The target is a bacterial AAA domain-containing protein. The site on it is a patch of helices and adjoining loops, and the binder is a 124-residue nanobody. All structures and outcomes here are computed rather than measured, so real binding may differ.

Target sequence: MKRKIYKELIKWKRESAGHTAILIDGARRVGKSYIAEEFAKKEYRSYILIDFNRVNEEIKDLFTNYLQDLDMLFLYLANFYNVKLYERETLLIFDEVQLCPKARAAIKYLVADGRYDYLETGSLMSIKKNVEDIVIPSEERHLKMYPLDFEEFLWALGNETLMEFIKNVFRIRKLWGRHYIGKRWIISGSILS

Starting binder: EVQLVESGGGVVQPGRSLRLSCAASGFTFKKYFMHWVRQAPGKGLEWIGNIFPRGFTRYNPSLKSLVTISRDDSTNTLYLQMNSLRAEDTAIYYCARQLSIADRKGVSLTIDYWGKGTLVTVSS

Folding the sequences together gives this model.
Amino acid sequence: MKRKIYKELIKWKRESAGHTAILIDGARRVGKSYIAEEFAKKEYRSYILIDFNRVNEEIKDLFTNYLQDLDMLFLYLANFYNVKLYERETLLIFDEVQLCPKARAAIKYLVADGRYDYLETGSLMSIKKNVEDIVIPSEERHLKMYPLDFEEFLWALGNETLMEFIKNVFRIRKLWGRHYIGKRWIISGSILS
Amino acid sequence: EVQLVESGGGVVQPGRSLRLSCAASGFTFKKYFMHWVRQAPGKGLEWIGNIFPRGFTRYNPSLKSLVTISRDDSTNTLYLQMNSLRAEDTAIYYCARQLSIADRKGVSLTIDYWGKGTLVTVSS
């Protein structure tokens, strides 16, 4: 099996060396968010997934209020998601980025800052329609994803069974919510007592 | 010269409400994460909750229904509203500043300044 999408993400991480963001461009429900998160888990020391389909307004407001103060932006994100950030070893995932035009516009400045790596998911058609007056950054690579690429990605993870792996990933995210580390901290307090 | 001064403590009857204040000076208050912490007699510190810049709050799950944290950045004041007070809420209440450093070395989170506290006694 060709592991095309995973190889392209690895190639991007190595060749870009933090100088470009990557956009996974594809239709809804082709597994973009799943691939982004699994790539982050395997290739980075930590990650934040910002799901713009379900994000709180105060997270959206960061890209209005702290664009001129990226230290505060990152501090707020680290506190909100309870994730430690490591230079060039943390991936920030902007999931369904078309739903927050200001976050999309911020990518140019985030890449220029250079502290972390950035991955976006969405579709170029939806981004163009929903992000008025936004110029696509020259520091952004585009990776087109199709349904078959998701199946190839799952094989690259060395799954024994596709359905069990998918069920475990979705069950963990669903049970523990977006603030996984926060809820895990509560559970860990129970375990460590 | 960072200063955190709590006020509003005192003796209060069970079932009543009380609002504590923390006056902050010597730093850019609106940029800081702030905390409330309490210590009952003979017990360790108990985290009540915090408030982010711009007002997002998180609470100790055991206290979430009893307390509300707010801030007024125009007066550099942090507030703790406590409702339906019980004898077990008797404690010294502290306001605390989170030291937060975000630079190329990473993000560092500690508590660097504490107020002197204000005593709340819930007694009939």

Numbering is sequential along each chain, not by an antibody scheme. Initially, the binder's CDR1 and CDR2 loops sit around target Y76, N79 and F80, while CDR3 reaches from target L75 to E87 and R115. Each variant alters the working design, the best binder so far, and its substitutions are dropped unless stated otherwise.

## Variant 1

Does F33E/F52I leave the binder binding better or worse than the starting design?

Prediction: Worse. Binder F33 in CDR1 and F52 in CDR2 together cover target L75, Y76, N79 and F80. The variant cannot be placed reliably, perhaps because a charge and a smaller side chain replace two rings on a largely nonpolar surface.

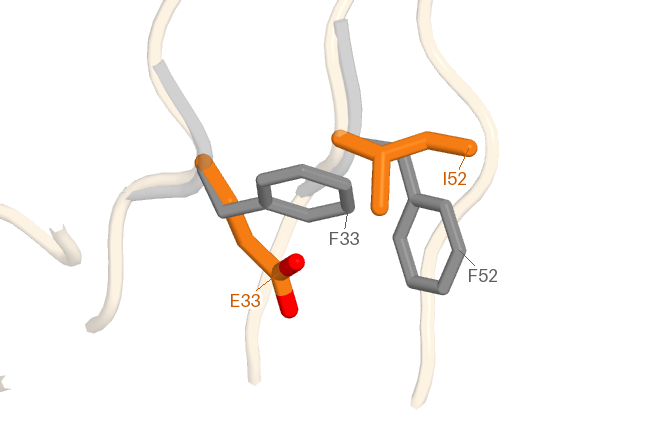
F33E/F52I, with old side chains gray and new ones orange; target residues, blue in close-ups, are not drawn here. The close-ups each come from a single predicted structure, whose polar contacts are dashed; the text follows the consensus of the predictions, so the two can differ.

## Variant 2

Is the binder worse after F33Y/P53Y?

Prediction: No, it is expected to bind better, and becomes the working design. Local contacts do not explain this: Y33 keeps only target N79, and CDR2 position 53 loses target M72. The benefit may come from a shifted pose, which adds backbone hydrogen bonds from binder D103 and K105 to target R115 and E87, respectively.

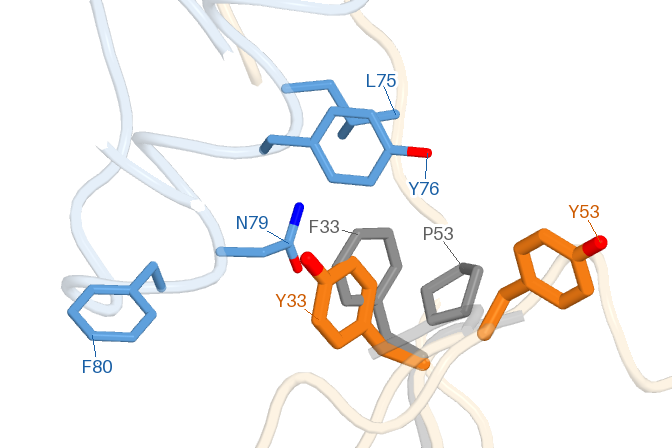
F33Y/P53Y with target L75, Y76, N79 and F80.

## Variant 3

Does F56M/L109F loosen the binder's hold on the target?

Prediction: Yes, the modelled hold is far weaker. Beforehand, F56 in CDR2 rests on target E58, and L109 in CDR3 on target N82 and K84. No dependable pose remains to show which substitution is responsible.

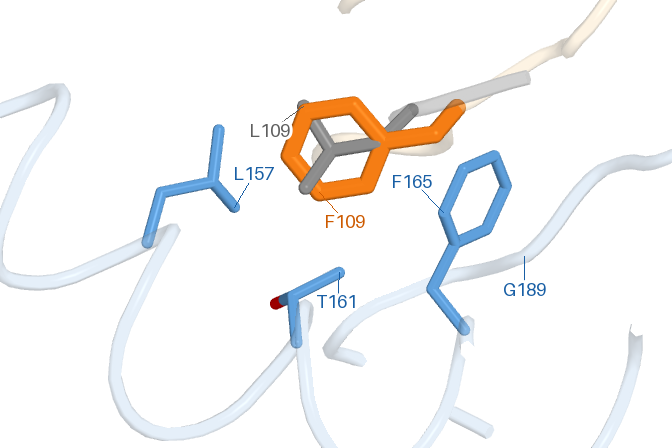
L109F with target L157, T161, F165 and G189.

## Variant 4

Does V107W/I111F reduce affinity for the target?

Prediction: Yes, predicted affinity falls sharply, and the pose becomes uncertain. In CDR3, I111 has no steady contact, but V107 nestles among target F74, L75, A78 and L85, pairing backbones with the last. Tryptophan may be too bulky there.

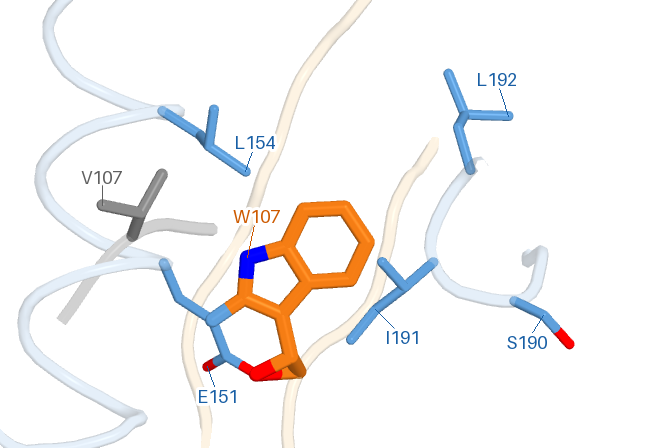
V107W with target E151, L154, S190, I191 and L192.

## Variant 5

Is binding better or worse with Y33Q/Q98N?

Prediction: Far worse, with no trustworthy placement. Binder Y33 lies against target N79, to which Q98 in CDR3 hydrogen-bonds. Removing the ring and shortening the amide's reach plausibly undermines both contacts.

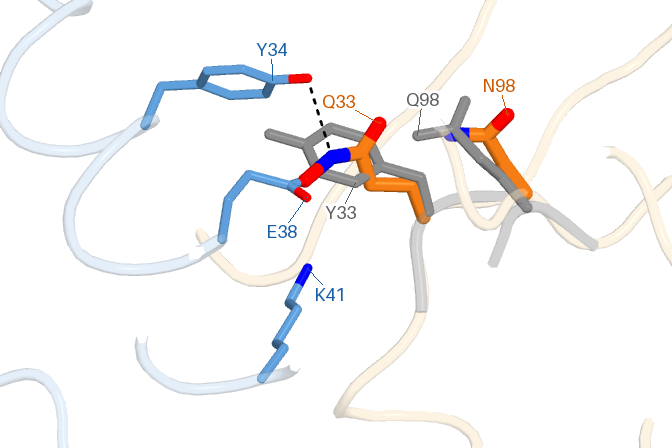
Y33Q/Q98N with target Y34, E38 and K41.

## Variant 6

Does G106F/Y113R make a worse binder than the working design?

Prediction: Yes, computed binding is far worse. In CDR3, G106 only grazes target L85, E87 and Y116, and binder Y113 has no steady partner. These sparse contacts and the variant's unresolved pose leave the loss unexplained.

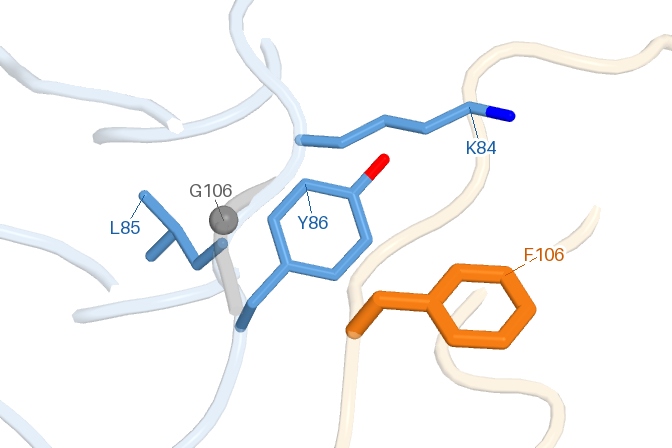
G106F with target K84, L85 and Y86.

## Variant 7

Does A102N/D103K weaken the hold?

Prediction: Yes, the expected hold is greatly reduced, and no clear pose emerges. In CDR3, A102 sits against target D71 and L75, while the backbone of binder D103 hydrogen-bonds to target R115. Asparagine might crowd its neighbours, or lysine might repel the arginine.

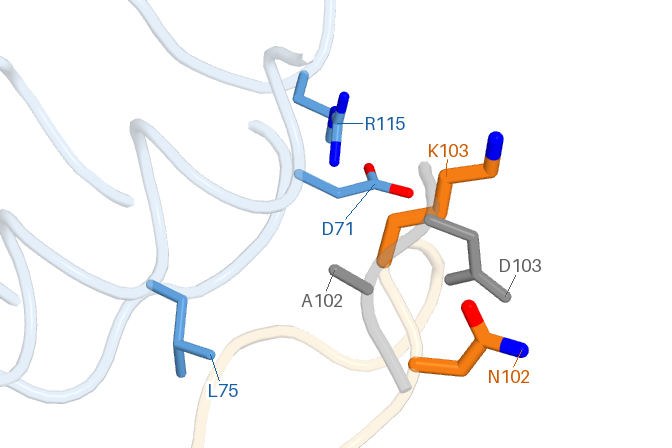
A102N/D103K with target D71, L75 and R115.

## Variant 8

Does R58L/L109W lower affinity?

Prediction: Yes, modelled affinity drops steeply, leaving the placement in doubt. R58 in CDR2 hydrogen-bonds to the backbone of target F80, which a leucine side chain cannot do. Tryptophan may also overfill the space binder L109 occupies beside target N82 and K84.

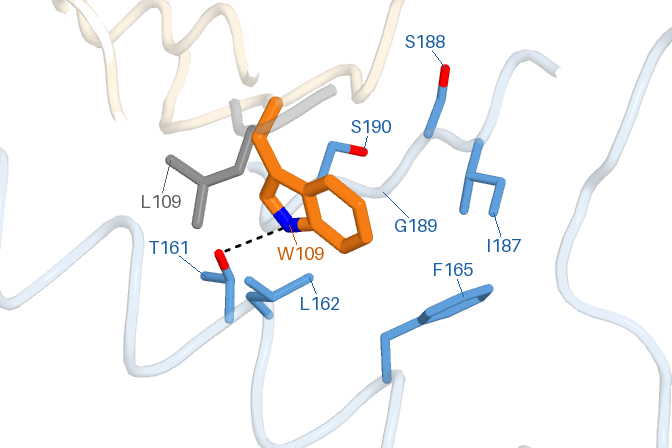
L109W with target T161, L162, F165 and I187.

## Variant 9

Does Y33F/L109F leave binding better or worse?

Prediction: Far better, and this becomes the working design. The pose shifts, and F33 regains target L75 while keeping N79. Binder position 109 trades target K84 for A78 and V83, retaining N82. Better nonpolar packing is a likely reason, though neither substitution is tested alone, and L109F also appears in the unfavorable variant 3.

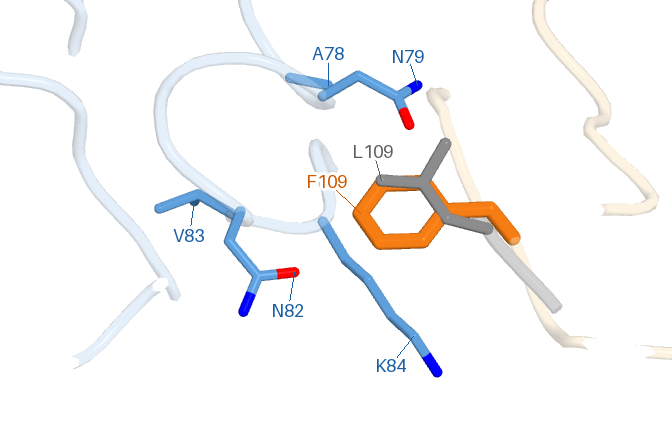
L109F with target A78, N79, N82, V83 and K84.

## Variant 10

Is the binder poorer after F56M/S108D?

Prediction: Yes, it is predicted to bind far worse, with no settled pose. Binder F56 lies across target E58, Y76 and F80, whereas S108 in CDR3 merely brushes target K84. F56M now features in two large losses, which suggests, without proving, that the ring matters.

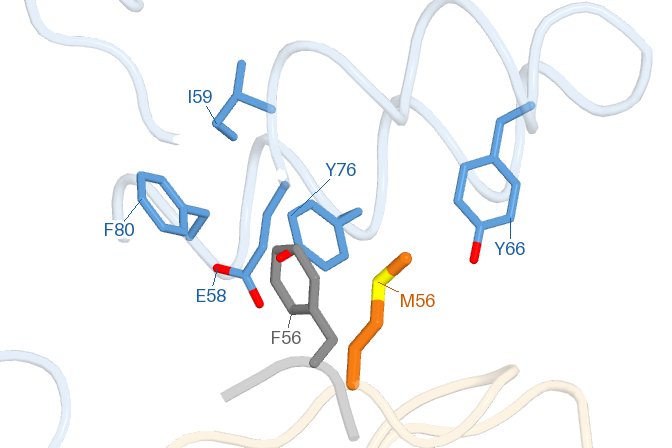
F56M with target E58, I59, Y66, Y76 and F80.

## Variant 11

Does F33S/V107M reduce how well the binder holds on?

Prediction: Yes, the computed hold is much weaker, and the new contacts cannot be determined. Serine removes the ring lying on target L75 and N79. Methionine replaces a compact valine beside target F74 and L85 with a long, flexible chain. Either could be costly.

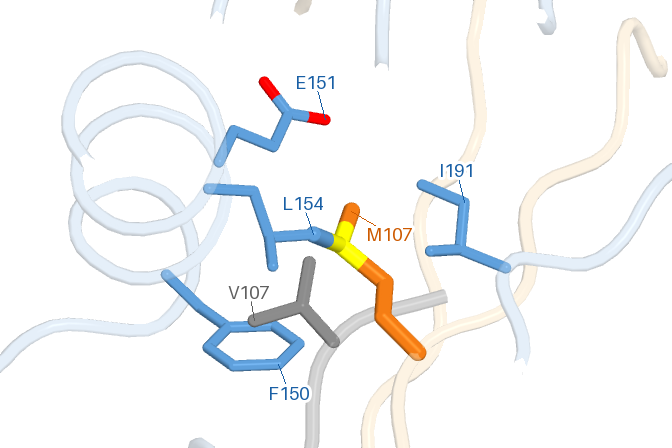
V107M with target F150, E151, L154 and I191.

## Variant 12

Does Y53P/G106I reduce affinity?

Prediction: No, it raises predicted affinity, and both substitutions join the working design. Binder position 53 only skims target Y76 before and after. I106 packs against target Y86, which glycine hardly reaches, and binder R54 gains a hydrogen bond to target Y66. These additions may outweigh losses elsewhere, including the bond to target R115.

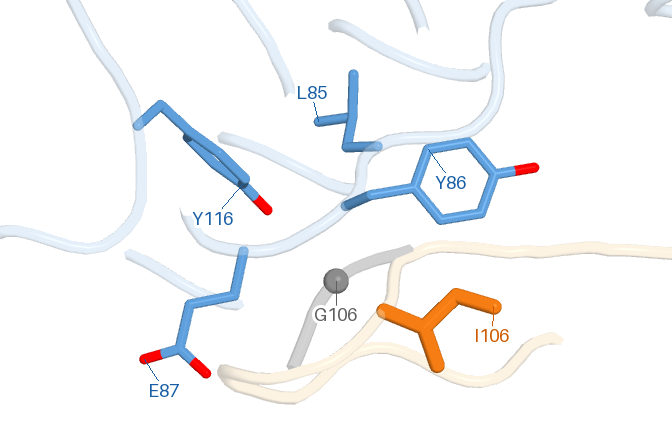
G106I with target L85, Y86, E87 and Y116.

## Variant 13

Does the binder bind better or worse with D103K/R104Y?

Prediction: Far worse. R104 in CDR3 forms salt bridges with target E87 and D113 and bonds to the latter's backbone. In the shifted pose, Y104 only brushes target R115, and binder position 103 loses its faint contacts. The salt bridges probably matter more than relieving the like-charge approach to target R115.

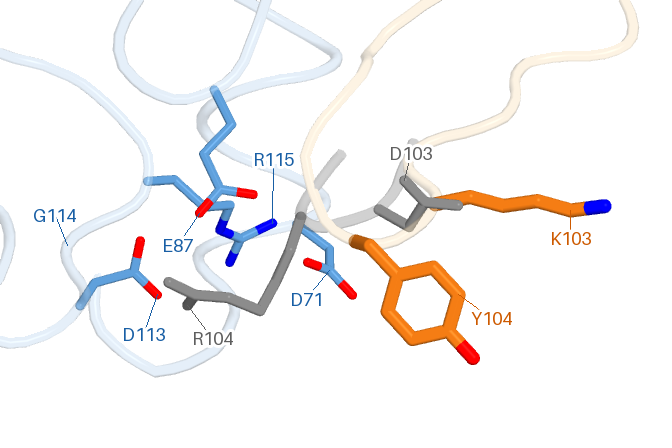
D103K/R104Y with target D71, E87, D113 and R115.

## Variant 14

Is the binder worse after D103Q/V107L?

Prediction: Yes, expected binding is far worse. Binder position 103 stays peripheral. L107 exchanges target F74 for A78, and the backbone hydrogen bond with target L85 passes to binder I106. Leucine may be nudging the loop out of register. The bond to target Y66 also disappears.

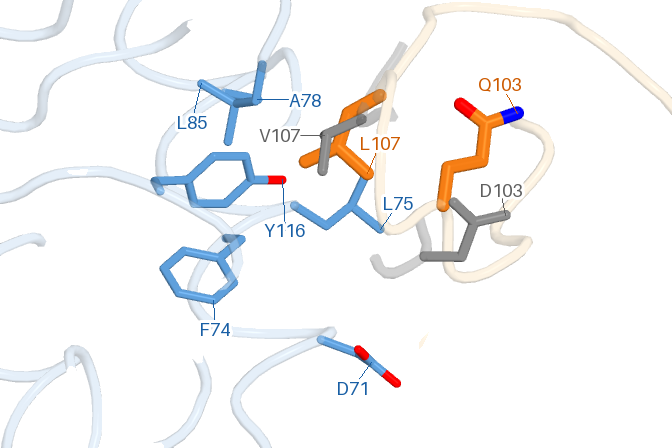
D103Q/V107L with target F74, L75, A78, L85 and Y116.

## Variant 15

Does F52M/R58M loosen the hold?

Prediction: Yes, the modelled hold is reduced. M52 keeps target Y76 but loses N79. Binder M58 still touches target F80, without arginine's hydrogen bond to its backbone. Methionine seems to preserve only part of each residue's role.

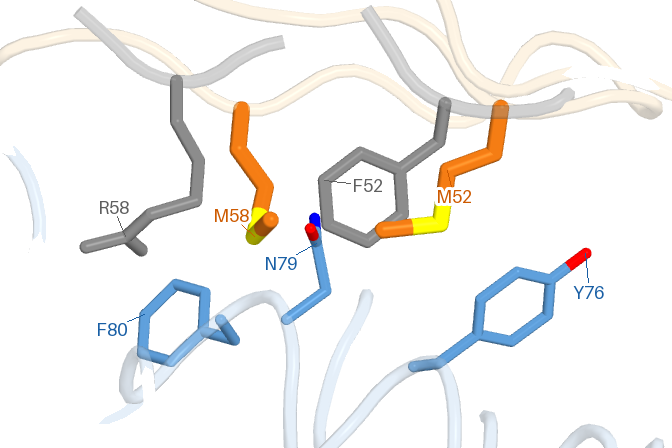
F52M/R58M with target Y76, N79 and F80.

## Variant 16

Does I106Y/I111M lower affinity?

Prediction: Yes, computed affinity falls greatly. Y106 keeps target Y86 and adds a hydrogen bond to target K84, while M111 loses a glancing contact with target I191. The pose shifts, and binder R54, R58 and S100 lose contacts with target Y66, F80 and L75, respectively, which may outweigh the new bond.

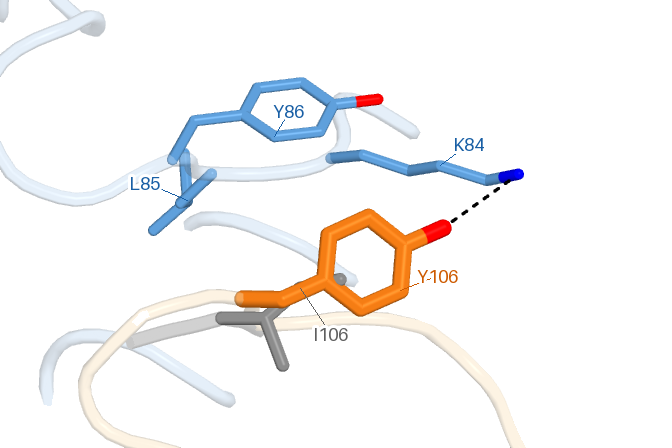
I106Y with target K84, L85 and Y86.

## Variant 17

Does V107M/F109V leave binding better or worse?

Prediction: Far worse. In a shifted pose, M107 keeps valine's contacts and adds target D71. V109 retains target N79 but loses A78 and N82, so the missing ring is a plausible cause, though not an isolated one.

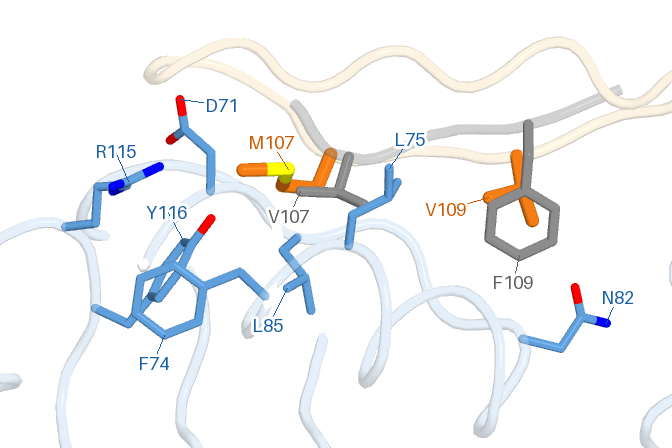
V107M/F109V with target D71, F74, L75, N82 and L85.

## The design and its interface

The best design is variant 12. It differs from the start by G106I/L109F and is predicted to bind far better, with a confidently modelled interface.

Final binder: EVQLVESGGGVVQPGRSLRLSCAASGFTFKKYFMHWVRQAPGKGLEWIGNIFPRGFTRYNPSLKSLVTISRDDSTNTLYLQMNSLRAEDTAIYYCARQLSIADRKIVSFTIDYWGKGTLVTVSS

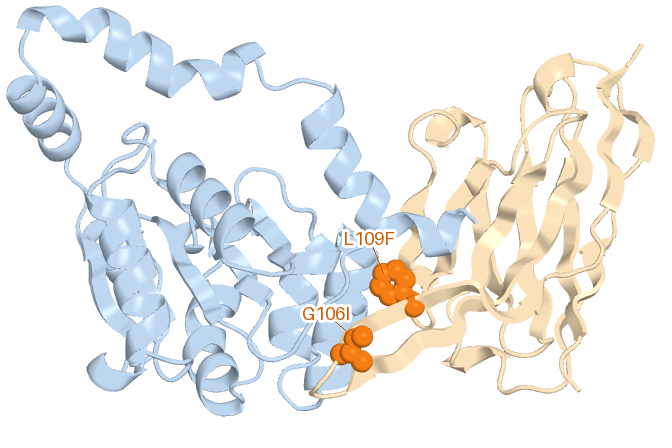
The final complex, target pale blue and binder pale orange, with G106I and L109F as orange spheres.

Because substitutions come in pairs, preferences at single positions are inferences. The predictions favor aromatic rings at binder positions 33, 52, 56 and 109, covering the helical surface around target L75, Y76, A78, N79 and F80. Beside target L85 and Y86, they favor branched nonpolar side chains, isoleucine at binder 106 and valine at 107, with binder K105 and V107 pairing backbones with target E87 and L85.

Around this core, they favor long polar side chains: binder R54, R58 and Q98 hydrogen-bond to target Y66, F80 and N79, respectively, and binder R104 bridges target E87 and D113. They disfavor replacing the core rings with nonaromatic residues, enlarging binder V107, placing aromatics at 106 or tryptophan at 109, putting lysine at 103, and giving up the arginines at 58 and 104.